Scientist: How does a nanobody grip an exposed sheet covered in glutamates and aspartates, where burying a charge costs it its water? That is the problem posed by this type VII secretion system EssD-like domain protein from Bacillota.

The target is MKRNIEDLEDEVDETKENDDHFQSTYRLKENYEYEKNGYHYETDSKGRIKEASGVLHLGEGKRYGNHQLEAGHEDRKENDEGGHIIASRFEGSGKIDNLVAMDKGLNRNEYKALEESWVKDISEGKKVDVDIKMIYKGESERPDRFRISYRIENENGDVKYYSKTFRNGG

The starting nanobody is DVQLQESGGGLVQAGGSLRLSCAASGSLSSFAYMGWWRQAPGKEREFVARIFPLGRTNLADSVKGRFTISIDSAENTLALQMNRLKPEDTAVYYCFAKRGREYWGQGTQVTVSS

Computed backbone of the complex, before any changes:
Amino acid sequence: MKRNIEDLEDEVDETKENDDHFQSTYRLKENYEYEKNGYHYETDSKGRIKEASGVLHLGEGKRYGNHQLEAGHEDRKENDEGGHIIASRFEGSGKIDNLVAMDKGLNRNEYKALEESWVKDISEGKKVDVDIKMIYKGESERPDRFRISYRIENENGDVKYYSKTFRNGG
Amino acid sequence: DVQLQESGGGLVQAGGSLRLSCAASGSLSSFAYMGWWRQAPGKEREFVARIFPLGRTNLADSVKGRFTISIDSAENTLALQMNRLKPEDTAVYYCFAKRGREYWGQGTQVTVSS
């Protein structure tokens, strides 16, 4: 498994105590709902993150290299990264409670471009609500695709709705 | 700063229906999510339902298929439609909203007689 060189500066999470939604350091409770850093998540019967929702806010989250490497577990592909469901620039958690195995090309291109557009929207005073669904096939702990819905409210109160689907190729 | 006001509670026979409403002092779209919690005598407050601006909803297992949570955009109110009510649904129902802080209403009594 190749590690992104730029991730070598990430911290290692050595704390013994985890939030209630962790079953163990790198595993989440099954059929569980949790809130982290203002974002609401749900896991399925396999402990896989199936949905994340919230109002995006700007900030900087910490990155944890050990958590990023564990995303996707044995279903992680060679060129996958521990992709944030909610980016760190929105204060998305850097732990496995907000990471999935994500194709490097998707993570660095299409997904990132969408995140950048949201940063711009928020910087212009708009409100951005997101709902991100991870769609899995069978028993795989690697998402097959991402279905992203978002709602942008302008300062004058006008609201527009958007939807995008990204295949997690590679 | 944010005030939530419930209405629609009351006495109803088992099998009947009630619709609860919650008005907020500001736009409902300003919250990350809203919902309903309830508290029966001698019990802890328990989750009933929540709704997000993009339409995601979650319901407690005990009310799935019987209760529906929705936002009435025209009235700027959160609603809880409660069908096929059971005596076990008897409780004070609280409107809840999250926007960084948690906001709670004063509660409305729902009593389901057998």

Colleague: Charges need partners, and nonpolar groups need something to lie against. The structures and binding outcomes here are all computed, not measured. Numbering is sequential along each chain, with no antibody scheme. Mutations are always in the nanobody, and each mutant is compared with the parent, the best design so far.

Scientist: Start with S30D and Y33I in CDR1. Ser30 grazes the target's Lys127, and Tyr33 hydrogen-bonds to its Glu35. What are they likely to do to binding?

Colleague: Likely diminish it greatly. No reliable pose emerges. Isoleucine cannot replace the tyrosine's hydrogen bond, but Asp30 could also be responsible.

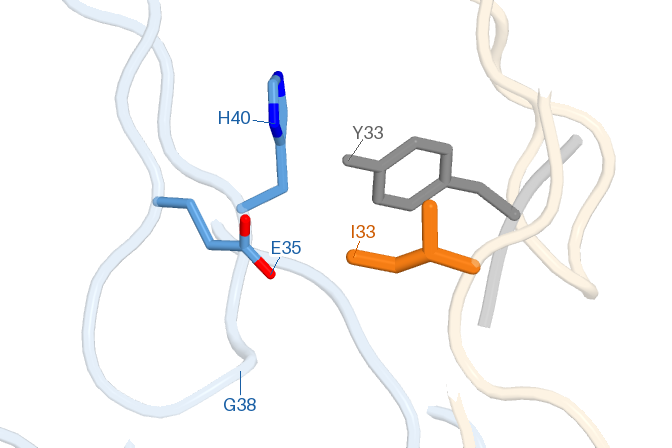
Y33I near the target's Glu35, Gly38 and His40, with the old side chain gray, the new one orange and target residues blue. The close-ups each come from a single predicted structure, whose polar contacts are dashed; the text goes by what most predictions agree on, which may be fewer bonds.

Scientist: Next, Y33S with L54F. Leu54, in CDR2, lies against the target's Asp129, Val130, Asp131, Ser149, Tyr150, Arg151 and Tyr161. Do these make the association less stable?

Colleague: Yes, far less stable by prediction, and the placement is uncertain. Serine may fall short of Glu35, or phenylalanine may fit leucine's spot poorly.

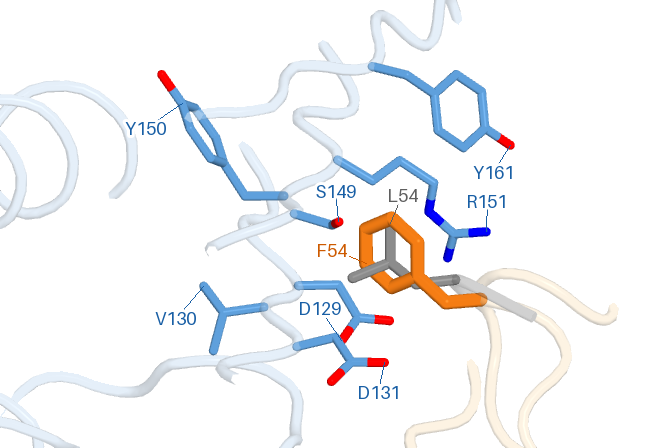
L54F beside the target's Asp129, Asp131, Arg151 and Tyr161.

Scientist: Take S29I with L54Y. Ser29 hydrogen-bonds to the target's Glu153 and, through its backbone, Lys127. Does this mutant bind less well than the parent?

Colleague: Yes, it is expected to bind far less well, with no dependable pose. It removes Ser29's hydroxyl and tries another ring at 54, and either could hurt.

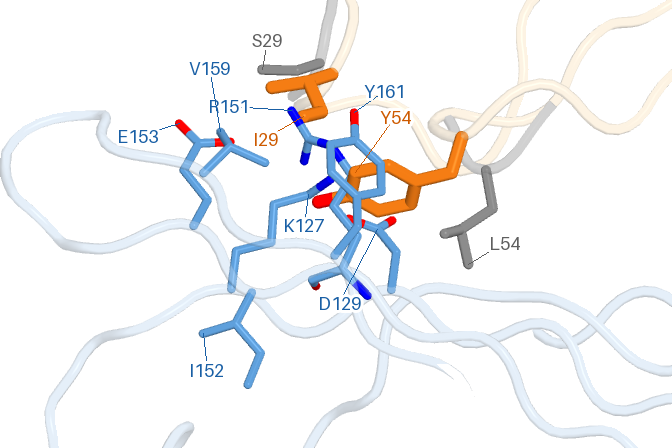
L54Y and S29I laid onto the parent's pose, near the target's Lys127, Arg151 and Glu153.

Scientist: What are M34T and P53I likely to do? Met34 has no steady target contact, and Pro53 rests on the target's Asp129.

Colleague: Likely enhance binding, so this becomes the parent. Ile53 keeps Asp129 and also reaches the target's Arg151, while Thr34 stays out of contact. Extra packing is a plausible reason, though an indirect effect of Thr34 is possible.

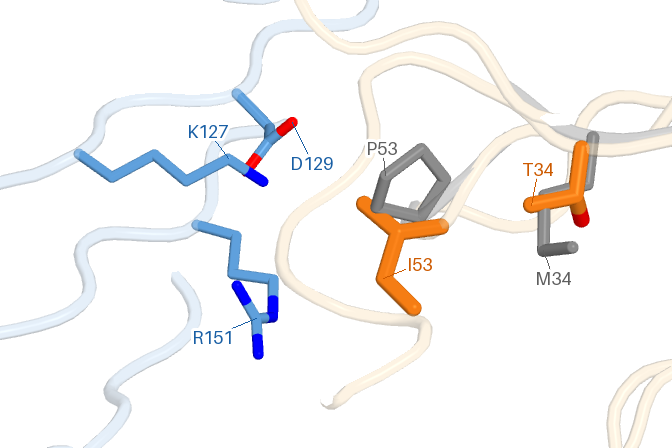
P53I and M34T with the target's Lys127, Asp129 and Arg151.

Scientist: Now S29Y and A32V. Ser29 has its backbone bond to Lys127, and Ala32 just brushes the target's Val55. Is the association less stable?

Colleague: Yes, less stable in the prediction. Tyr29 keeps that bond and lies on Arg151, and Val32 meets the target's His40. But the pose shifts: despite new salt bridges, the nanobody's Phe52, Leu54 and Arg56 each lose a contact. The added bulk may displace CDR2.

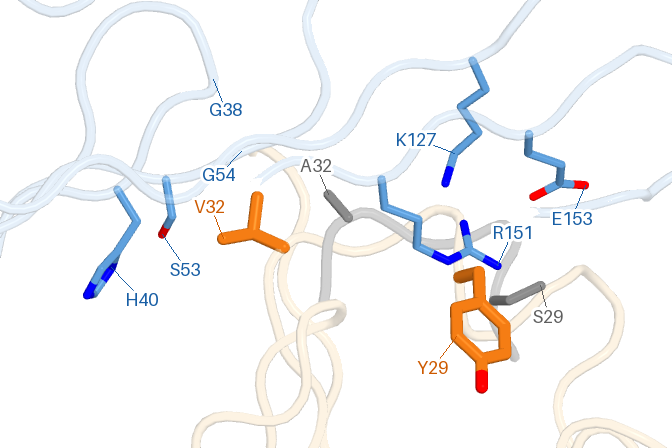
S29Y and A32V near the target's His40, Lys127 and Arg151.

Scientist: Consider A32N with N58D. Ala32 again only brushes Val55, and Asn58 touches and hydrogen-bonds to the target's Glu33. Does this bind less well than the parent?

Colleague: No, it is predicted to bind better, and both mutations carry forward. Asn32 hydrogen-bonds to the target's Glu35 and Gly38 backbone and sits against His40. Asp58 has no steady contact. The pose shifts, costing some CDR2 contacts, but the nanobody's Arg50 gains a salt bridge to Glu42, and its Lys98 and Gly100 gain contacts with Glu35. Asn32's amide seems the likelier contributor, though it is never tested alone.

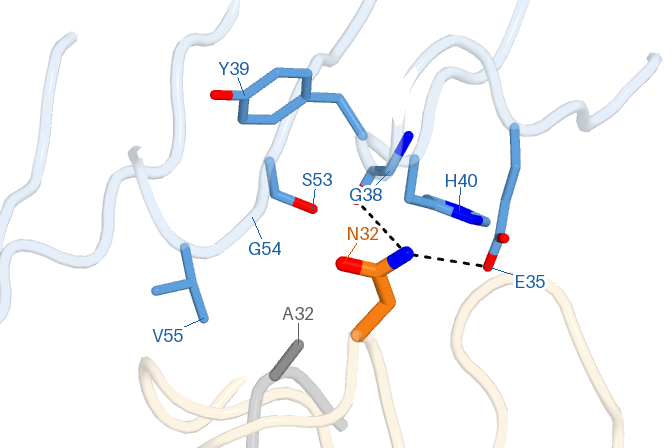
A32N among the target's Glu35, Gly38 and His40.

Scientist: What are I53R and L54I likely to do? Ile53 lies on Asp129 and Arg151, and Leu54 on Val130, Asp131, Tyr150, Arg151 and Tyr161.

Colleague: Likely diminish binding sharply, and no trustworthy pose remains. Arg53 might be repelled by the target's Arg151, and isoleucine branches closer to the backbone than leucine, which may spoil the fit.

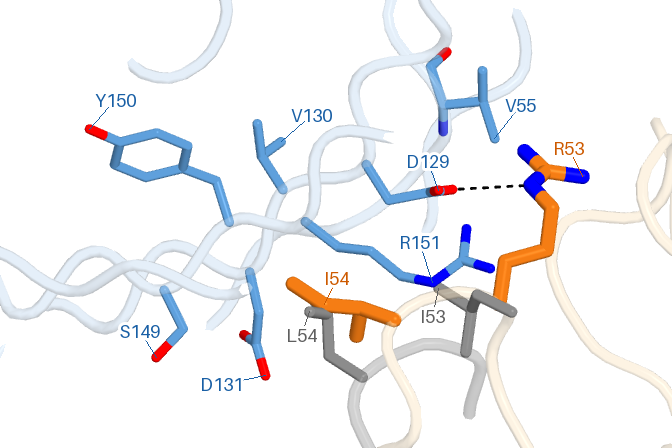
L54I and I53R near the target's Asp129, Asp131 and Arg151.

Scientist: Then F52L with L54D. Phe52 rests against the target's His40, and Leu54 is in its usual patch. Is the association less stable?

Colleague: Yes, much less stable as modelled, with the pose unresolved. Asp54 would bring negative charge close to the target's Asp131, a plausible penalty. Leu52's share is unknown.

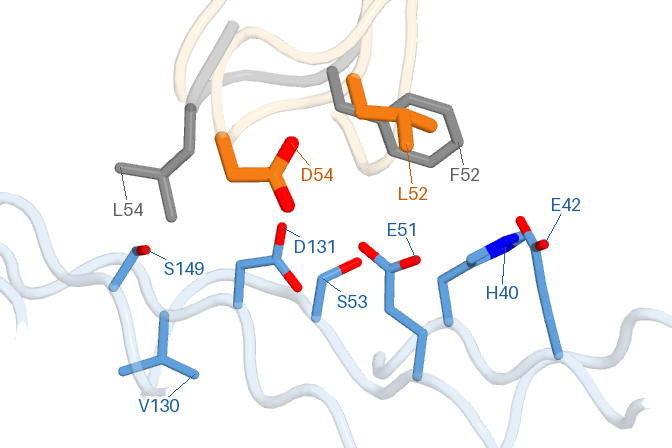
L54D and F52L laid onto the parent's pose, near the target's His40 and Asp131.

Scientist: Try L54I with G100K. Gly100, in CDR3, hydrogen-bonds through its backbone to Glu35. Does this bind less well than the parent?

Colleague: Yes, far less well, the prediction says. Ile54 touches Asp131, Ser149, Tyr150 and Tyr161, but not Val130 or Arg151. Lys100 finds no steady partner, Asn32 trades Glu35 and His40 for the target's Val55 backbone, and Ser29 loses Lys127. Either mutation could be unsettling the loops.

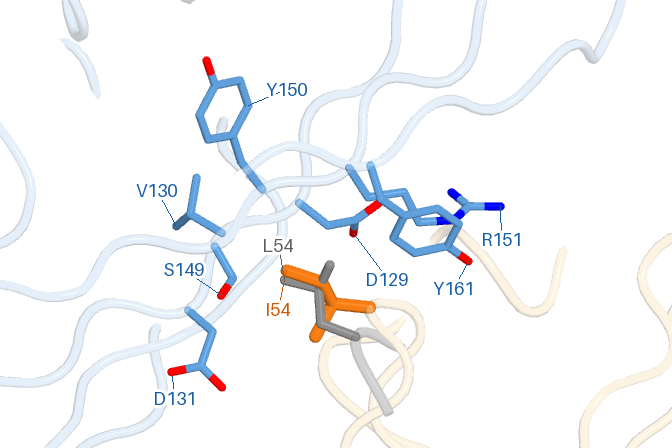
L54I with the target's Asp131, Ser149, Tyr150 and Tyr161.

Scientist: What are S30V and G100H likely to do? Ser30 now skims Val55, and Gly100 has that bond to Glu35.

Colleague: Likely diminish binding. Yet Val30 still skims Val55, His100 keeps the backbone bond, and Lys98 gains a salt bridge to Glu35. The contacts don't explain the decline.

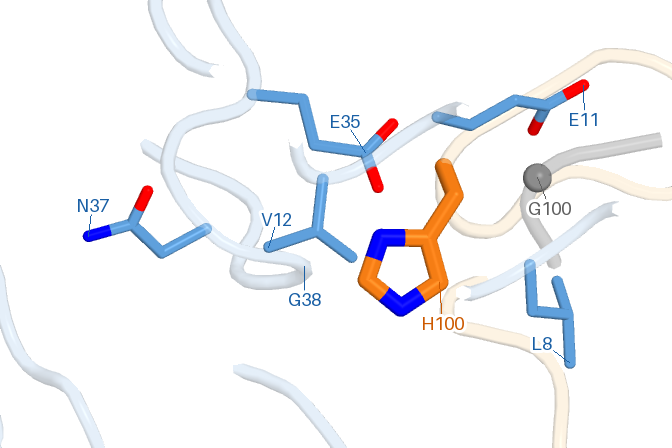
G100H near the target's Glu35, Asn37 and Gly38.

Scientist: Does L54N alone, changing the residue that lies on Val130, Asp131 and their neighbors, make the association less stable?

Colleague: Yes, computed stability drops steeply, and no convincing pose is found. This isolates position 54. Asparagine is close to leucine in size but polar, which suggests that the patch rewards nonpolar packing despite its charged residues.

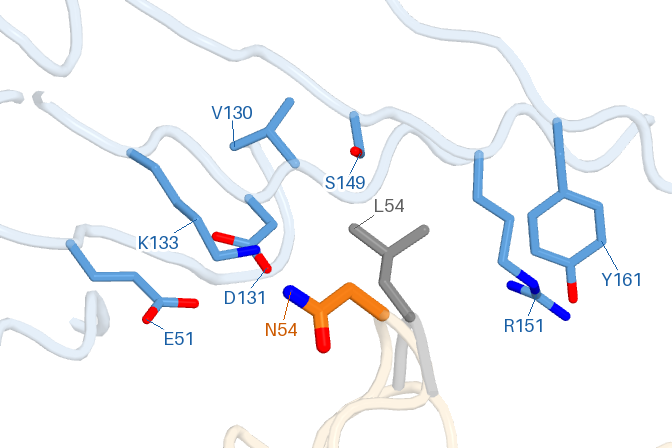
L54N laid onto the parent's pose, near the target's Val130, Asp131 and Arg151.

Scientist: How about S30R with L54P, replacing the light touch on Val55 and that same leucine? Does it bind less well than the parent?

Colleague: Yes, predicted binding is far weaker, without a settled pose. Proline has less reach and constrains the backbone, which may disrupt CDR2. Arg30 cannot be judged separately.

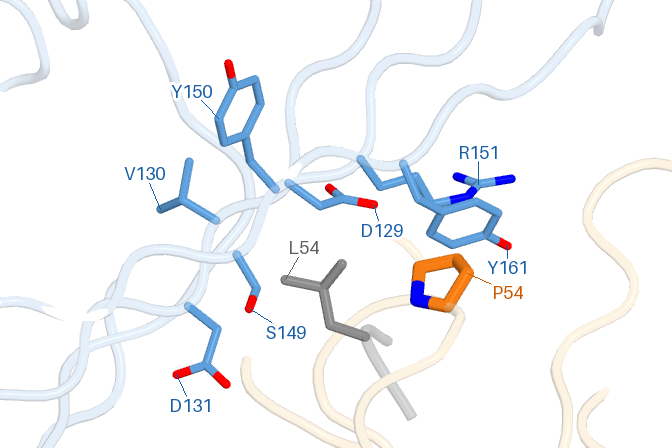
L54P beside the target's Val130, Asp131, Tyr150 and Arg151.

Scientist: What are S30Y and G100A likely to do, given Ser30's slight contact with Val55 and Gly100's bond to Glu35?

Colleague: Likely nothing much, and the parent stays. Tyr30 hardly meets Val55, Ala100 keeps the backbone bond, and Lys98 gains a salt bridge to Glu35. Both substitutions appear tolerated, at least together.

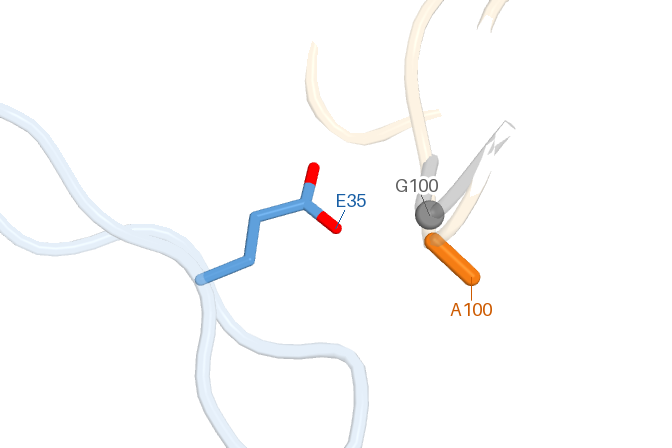
G100A beside the target's Glu35.

Scientist: Does F52M, replacing the ring that rests on His40, make the association less stable?

Colleague: No, it is predicted to become more stable, and this is the new parent. Met52 still lies on His40. Next door, Ile53 gains the target's Gly54 and Val55 and swaps packing on Arg151 for a backbone hydrogen bond to it, while Leu54 loses Tyr161. Flexible methionine may let the loop settle more closely.

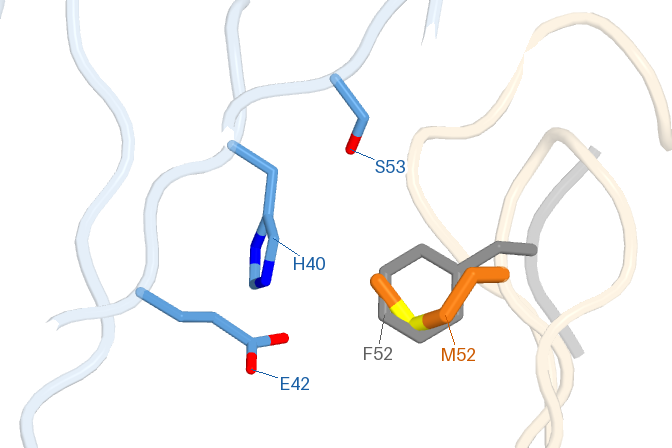
F52M with the target's His40, Glu42 and Ser53.

Scientist: And I53V? Ile53 lies against the target's Gly54, Val55 and Asp129, with that bond to Arg151. Does the mutant bind less well than the parent?

Colleague: Yes, it is expected to bind less well. Val53 keeps the other contacts but loses Val55, so isoleucine's extra carbon probably supplies useful reach.

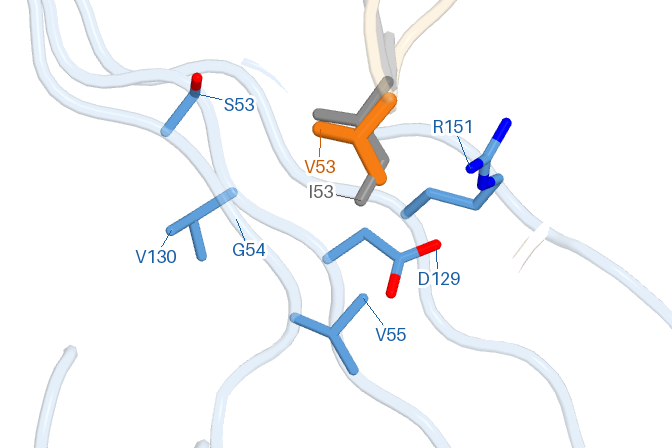
I53V near the target's Gly54, Val55, Asp129 and Arg151.

Scientist: Which design comes out best overall?

Colleague: The one carrying A32N, M34T, F52M, P53I and N58D. Its predicted binding is far better than the starting design's, and its modelled interface is confident.

Its sequence is DVQLQESGGGLVQAGGSLRLSCAASGSLSSFNYTGWWRQAPGKEREFVARIMILGRTDLADSVKGRFTISIDSAENTLALQMNRLKPEDTAVYYCFAKRGREYWGQGTQVTVSS

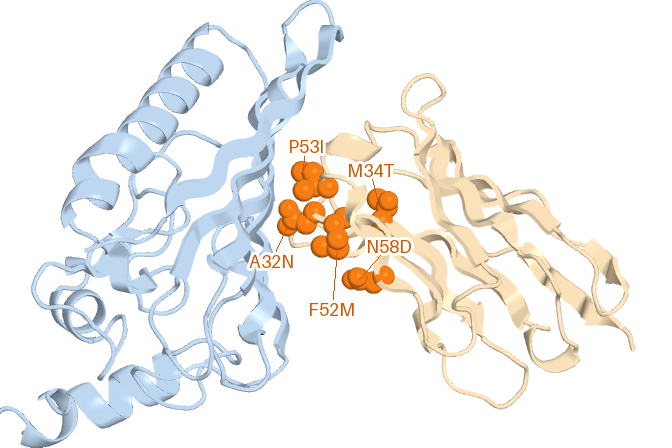
The final complex, with the target pale blue, the nanobody pale orange and the side chains that differ from the start as orange spheres.

Scientist: So what does this target want from a binder?

Colleague: The predictions favor a nonpolar CDR2 tip: methionine at 52 against the target's His40, isoleucine at 53 reaching Val55, and leucine at 54 on the strands carrying Asp129 to Asp131 and Ser149 to Arg151.

Around it, they favor partners for the target's glutamates. The nanobody's Arg50 pairs with Glu33 and Glu42, and its Arg56 with Glu42 and Glu51, though neither is varied. Asn32 and the Gly100 backbone hydrogen-bond to Glu35, with Lys98 alongside. Ser29's backbone holds Lys127, and Tyr33 ends up against His40. Asp58 sits near the like-charged Glu42, so its presence is no proof that it helps.

The predictions argue against shortening Ile53, adding bulk at 29 and 32 together, or replacing Tyr33, although Tyr33 only changes alongside other mutations. Above all, they favor keeping Leu54: every mutant that replaces it fares far worse, even if only asparagine is tested alone.